Biochemist: The target is the CXXX repeat peptide modification system protein from Clostridium, possibly just one domain of it.

Target: MHKKILVKIKNEETNIIQNLYDKIYYLKQLESLFNKDEENWFKTKLSQDFDDIDKSISNWWQDITSKYNLDNTIIEKYYLSFEDSTIYLTN

Starting minibinder: SQEELEEALREAIETIRELAEGSEFEGMFDFLADKLDEFVDEVVEAGEELEPILELILRLAKRVKKKVKQ

Predicted complex (target, then binder):
């Protein structure tokens, strides 16, 4: 995989999106904790949280691409490294 | 009373945090506990029954305990 450095962002901005990805991961892992049909109402509540977090991730990418003058029509080709707070273009 | 039930719910949620503390699951179960706290807030504001929620949270605490000890 070839990566090209596009921009280094602030650590604070990386922390925000990393927290959101952690929450998505937690929601996916927690799904198996609910193993009875009578618990489905709470799983439904968590599905609303999943959608809200997913939207926040999308909004984060829109905000970051606007702030750093990146093309927002190819966001799926961007990779953010949490270790160095750097957005790369992947090919 | 509803106040006593709410206190029991919050204590059970704190037990989930305590069970996971220091384990590799701490982040995940802190997140779960936060969501359960928010849900209890919603149910209290809506004036809905708390007993079924207490039963749910107690079952979850047992499952959390098993998960942490694996």

Structural biologist: The structures and binding effects here are plausible, but all are computed rather than measured.

Biochemist: What do K35H and L56R do to the binder?

Structural biologist: K35 touches target L46 and forms a salt bridge with D49, while L56 rests on target E39 and F42. The candidate is predicted to bind far more weakly, with no reliable pose. Histidine probably cannot keep the bridge, and arginine puts charge beside an aromatic ring.

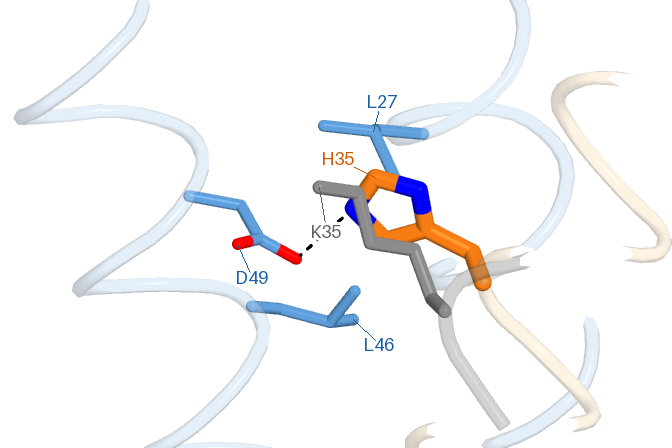
K35H near target L27, L46 and D49, with the old side chain gray, the new one orange and target residues blue. Dashes in these pictures mark polar contacts in a single prediction; a bond that most other predictions lack is treated as absent in the text.

Biochemist: And L32A with K35F?

Structural biologist: L32 lies against target L30, and K35 pairs with target D49. Predicted affinity falls steeply, and the placement is uncertain. Lost hydrophobic bulk, lost charge or both could be responsible.

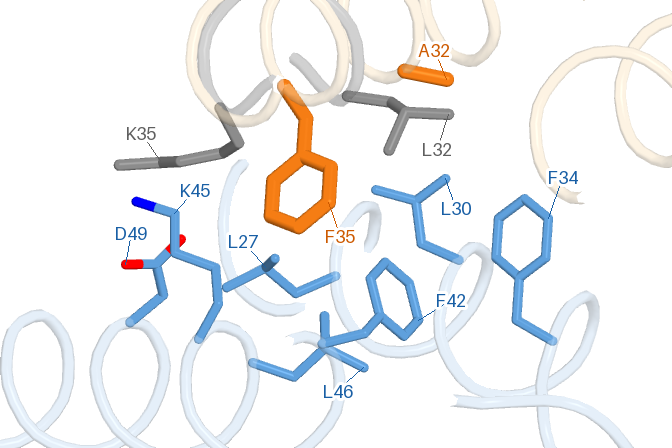
K35F and L32A near target L30, F42, L46 and D49.

Biochemist: What about M28V and R63I?

Structural biologist: M28 contacts target Y26, Q29 and L30. R63 touches target L33, hydrogen-bonds to its backbone and to N35, and pairs with E39. The changes are predicted to impair binding severely. The pose shifts: V28 keeps its neighbors, but I63 only touches L33, suggesting that the polar links matter.

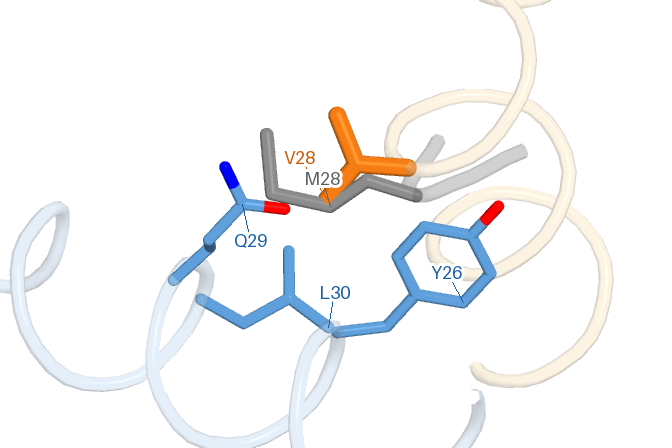
M28V beside target Y26, Q29 and L30.

Biochemist: Suppose we take F31S and L32F?

Structural biologist: F31 nestles among target K23, Y26, L27 and L30, and L32 also meets L30. This candidate is far inferior by the score and has no dependable pose. Serine probably leaves that patch uncovered, while F32 may crowd its surroundings.

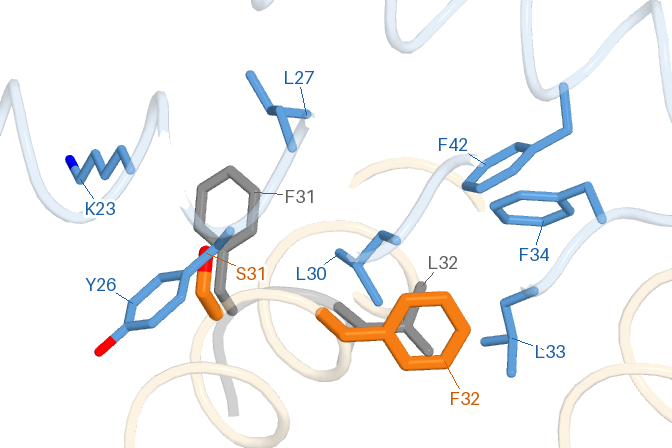
L32F and F31S laid onto the earlier pose, near target K23, Y26, L27 and L30.

Biochemist: How about F31I with R63W?

Structural biologist: These replace the ring on that patch and the arginine at target L33, N35 and E39. Predicted affinity falls. I31 reaches only target Y26, and W63 lies on Q29, so reduced packing and lost polar bonds may both contribute.

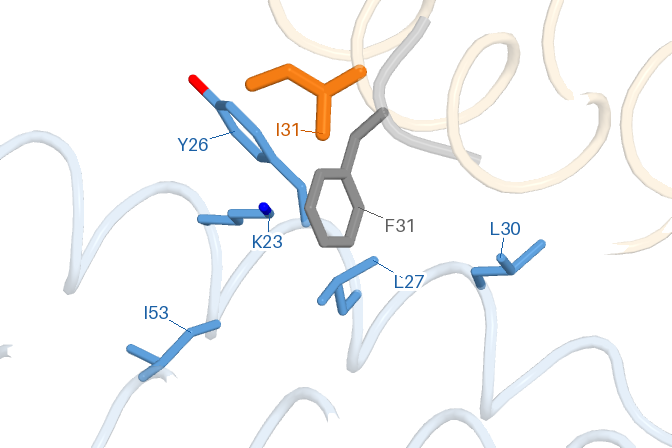
F31I near target K23, Y26, L27 and L30.

Biochemist: And histidines, F31H and F39H?

Structural biologist: F31 covers the patch around target L27, while F39 sits against target W41, F42 and K45. The pair is predicted to bind much more weakly, without a trustworthy pose. Smaller, more polar rings presumably suit these greasy surfaces poorly.

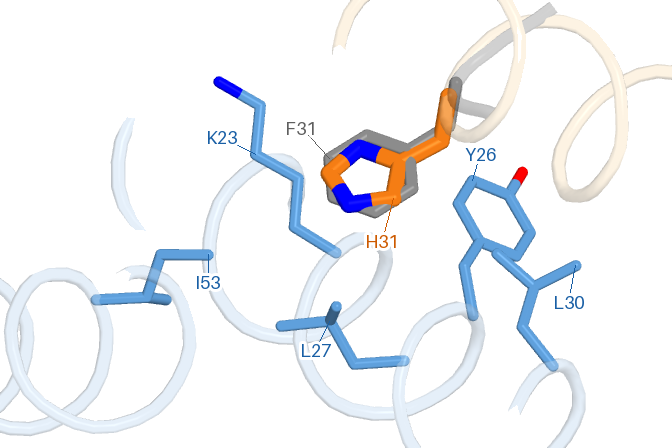
F31H laid onto the earlier pose, near target K23, Y26, L27 and L30.

Biochemist: What happens with M28V and L32Y?

Structural biologist: Both original residues touch target L30, with M28 also reaching Y26 and Q29. Predicted affinity drops sharply, and no convincing pose emerges. Tyrosine may be too bulky here, though valine could share the blame.

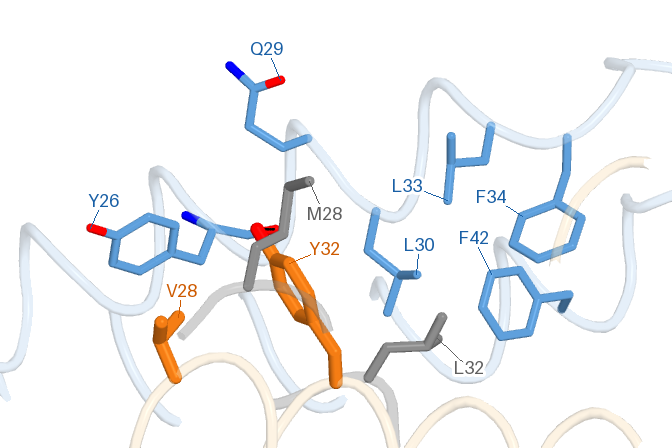
L32Y and M28V near target Y26, Q29, L30 and L33.

Biochemist: And L9M with L56F?

Structural biologist: L9, on the first helix, makes no lasting target contact. L56, on the third, touches target E39 and F42. The candidate is predicted to bind more tightly and becomes the reference. F56 meets target F34, N40 and F42, binder A46 and E48 gain contact with target W41, and R63 pairs with target E38. Aromatic packing is a likely reason, although M9, still off the interface, could act indirectly.

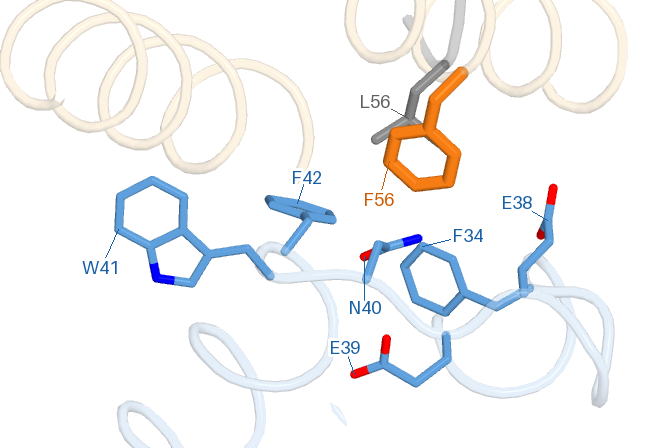
L56F near target F34, N40 and F42.

Biochemist: From there, what do L36Y and E48L do?

Structural biologist: L36 touches target F42, and E48, in a loop, touches target W41. The result is far inferior by the score, with no settled pose. Tyrosine may not fit the leucine's space, but that is a guess.

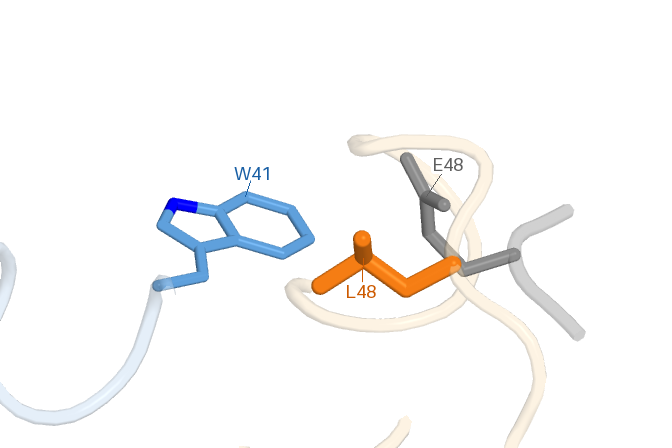
E48L laid onto the earlier pose, beside target W41.

Biochemist: What about K35N and E42A?

Structural biologist: K35 lies along target F42 and L46 and pairs with D49; binder E42 pairs with target K45. Predicted affinity falls a long way. Binder N35 loses steady contact, while A42 touches target W41 and K45. Removing both salt bridges probably explains much of it.

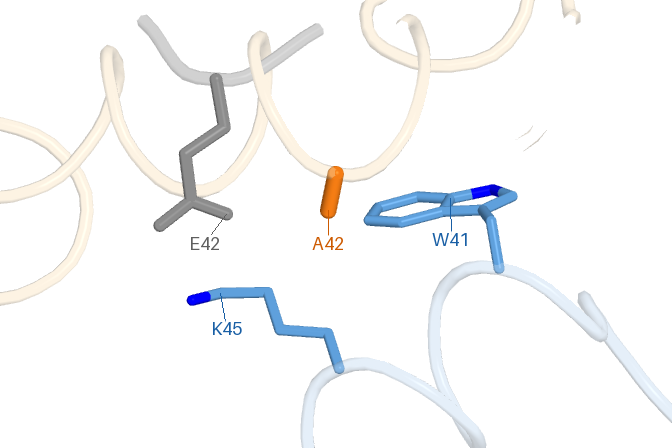
E42A near target W41 and K45, with the old binder laid onto the new pose.

Biochemist: And L36T with R59F?

Structural biologist: L36 rests on target F42, and R59 forms a salt bridge with target E38. These are predicted to impair binding greatly. The binder sits differently, with T36 out of steady contact and F59 on target Y26. Both original contacts may help hold the pose.

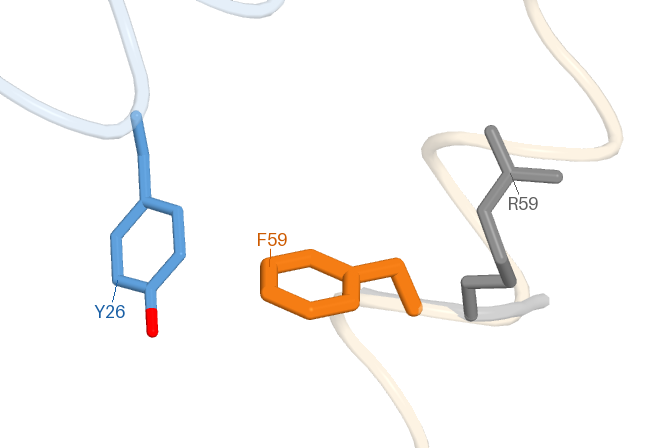
R59F near target Y26, with the old binder laid onto the new pose.

Biochemist: How do L32M and F56V fare?

Structural biologist: L32 now touches target L30 and F42, and F56 touches target F34, N40 and F42. Predicted affinity is essentially unchanged, so the reference stays. The pose shifts, putting M32 on target Q29 and L30, and V56 on L33, F34 and E39. This repacking may compensate for the missing ring.

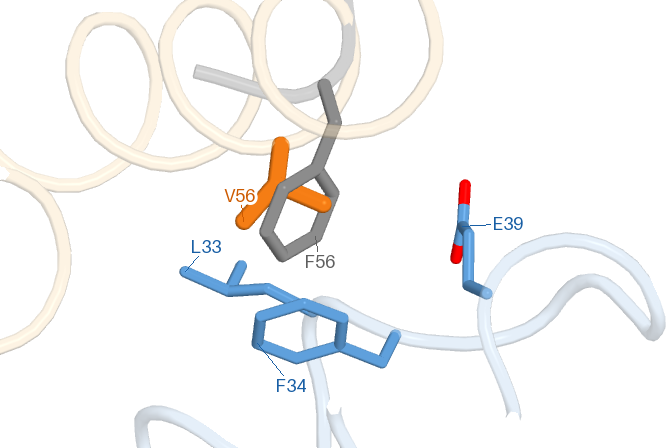
F56V near target L33, F34 and E39, with the old binder laid onto the new pose.

Biochemist: What about F31W and R59M?

Structural biologist: F31 covers target K23, Y26, L27 and L30, and R59 pairs with target E38. The candidate is predicted to bind more weakly. W31 keeps the same neighbors while M59 makes no lasting contact, which points toward the lost bridge without clearing tryptophan.

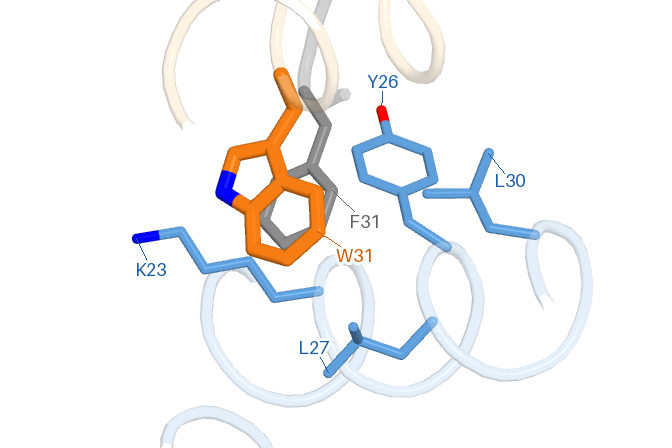
F31W among target K23, Y26, L27 and L30.

Biochemist: And A46G with R63H?

Structural biologist: A46 touches target W41, while R63 grips target L33 and pairs with E38. Predicted affinity falls heavily. The pose shifts, G46 loses contact, and H63 instead touches and hydrogen-bonds to target Y26. Histidine probably lacks the necessary reach and charge, and glycine may loosen the helix.

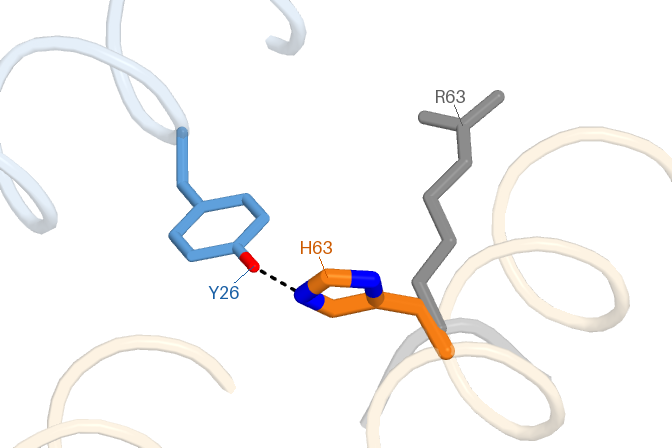
R63H near target Y26, with the old binder laid onto the new pose.

Biochemist: What do F31Y and L58K do?

Structural biologist: F31 occupies the patch around target L27, and L58 has no steady target contact. The changes are predicted to improve binding, and both enter the reference. Y31 gives up target L30 but keeps K23, Y26 and L27 and hydrogen-bonds to D49. Binder E38 also no longer sits close to the like-charged D49. The added hydroxyl is a plausible cause, though K58, still off the interface, may contribute.

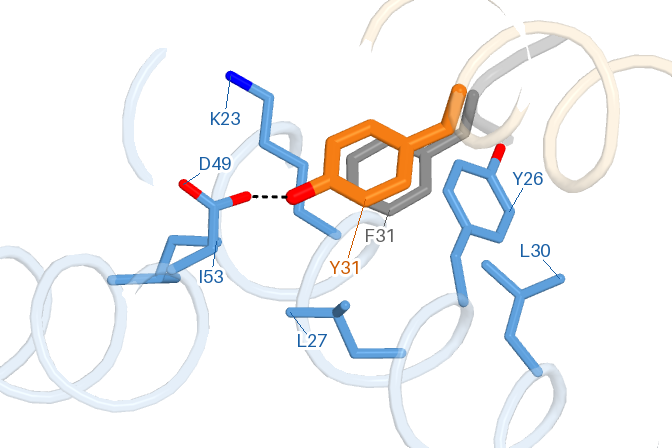
F31Y near target K23, Y26, L27 and D49.

Biochemist: And two valines, F56V and R59V?

Structural biologist: F56 now meets target F34, E38 and F42, and R59 pairs with that same E38. The candidate is predicted to bind far more weakly. V56 only grazes target E38 and E39, and V59 scarcely reaches E39. Since V56 is tolerated alongside M32, losing R59 or shortening both side chains together seems the likelier problem.

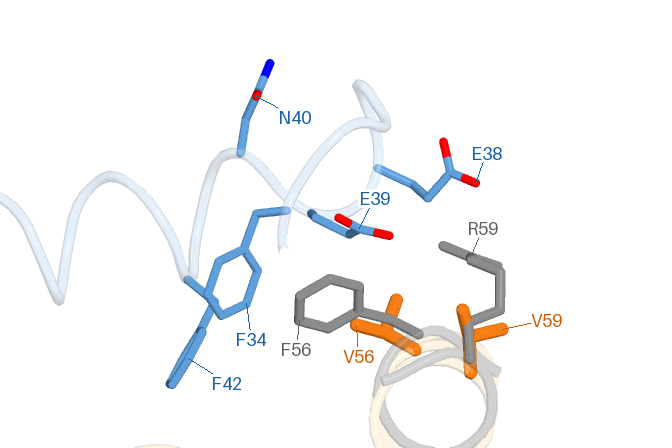
F56V and R59V near target F34, E38, E39 and F42.

Biochemist: How about E38D with R59M?

Structural biologist: The binder's E38 pairs with target K45, and R59 with the target's E38. This is inferior by the score. Each replacement only brushes its former partner. Aspartate is probably too short for its bridge, and methionine has no charge to offer.

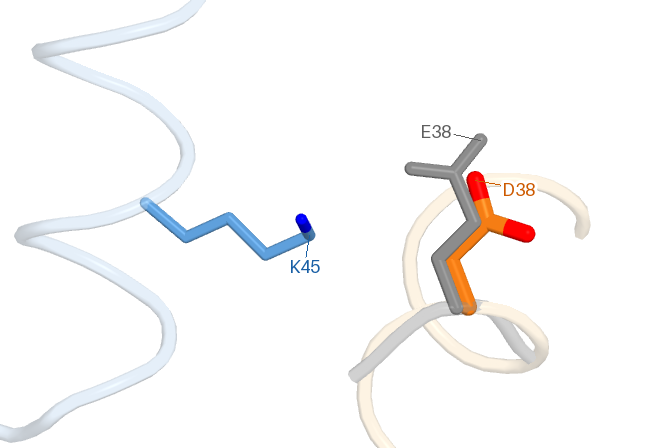
E38D beside target K45.

Biochemist: And E38K with E42P?

Structural biologist: Both binder glutamates touch target K45 and form salt bridges with it. Predicted affinity falls, and neither replacement keeps steady contact. Lysine may be repelled by K45, and proline may distort the helix.

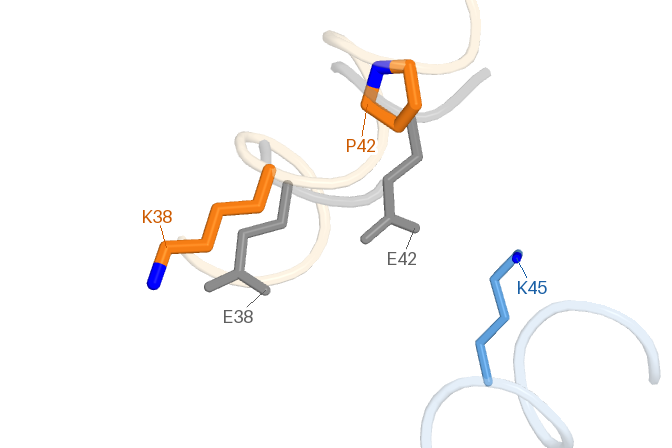
E42P and E38K near target K45.

Biochemist: What about F39W and R63K?

Structural biologist: F39 lies against target W41, F42 and K45, while R63 holds target L33 and E38. They are predicted to impair binding badly. W39 keeps its neighbors, and K63 touches target F34 and still pairs with E38, but loses the backbone hydrogen bond to L33. Binder K35 also loses packing, and binder E38 its bridge. Charge alone may be insufficient at 63, or the larger ring may displace nearby residues.

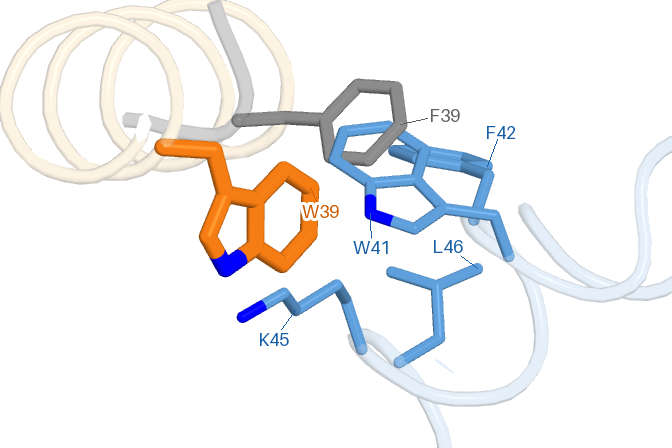
F39W near target W41, F42, K45 and L46.

Biochemist: Which design comes out best overall?

Structural biologist: The one carrying L9M, F31Y, L56F and L58K. It is far superior to the start by the score, and its interface is confidently modelled.

Final design: SQEELEEAMREAIETIRELAEGSEFEGMFDYLADKLDEFVDEVVEAGEELEPILEFIKRLAKRVKKKVKQ

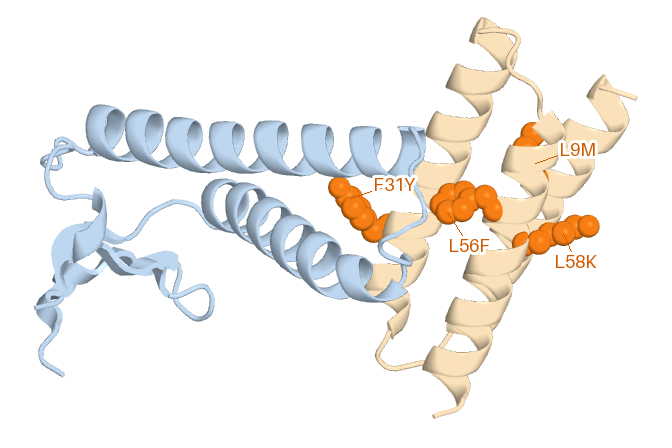
The final complex, with the target pale blue, the binder pale orange and side chains that differ from the start as orange spheres.

Biochemist: So what does this target want from a binder?

Structural biologist: The predictions favor hydrophobic packing bordered by long, charged side chains, though paired changes leave individual contributions uncertain. On the binder's second helix, M28, F29 and L32 cover target L30, while L36 and F39 meet target F42. Position 31 does best with tyrosine, whose ring packs by target Y26 and L27 while its hydroxyl can reach D49. K35 complements that same aspartate, and glutamates at 38 and 42 complement target K45.

On the third helix, the predictions favor phenylalanine at 56 near target F34 and F42, although valine can serve alongside M32. L60 covers target L33 and F34, and arginines at 59 and 63 engage target E38, with R63 also bonding to the L33 backbone. Avoid shortening or neutralizing those charged residues, putting small or strongly polar side chains on the hydrophobic patches, or introducing aromatic rings at 32 and 36.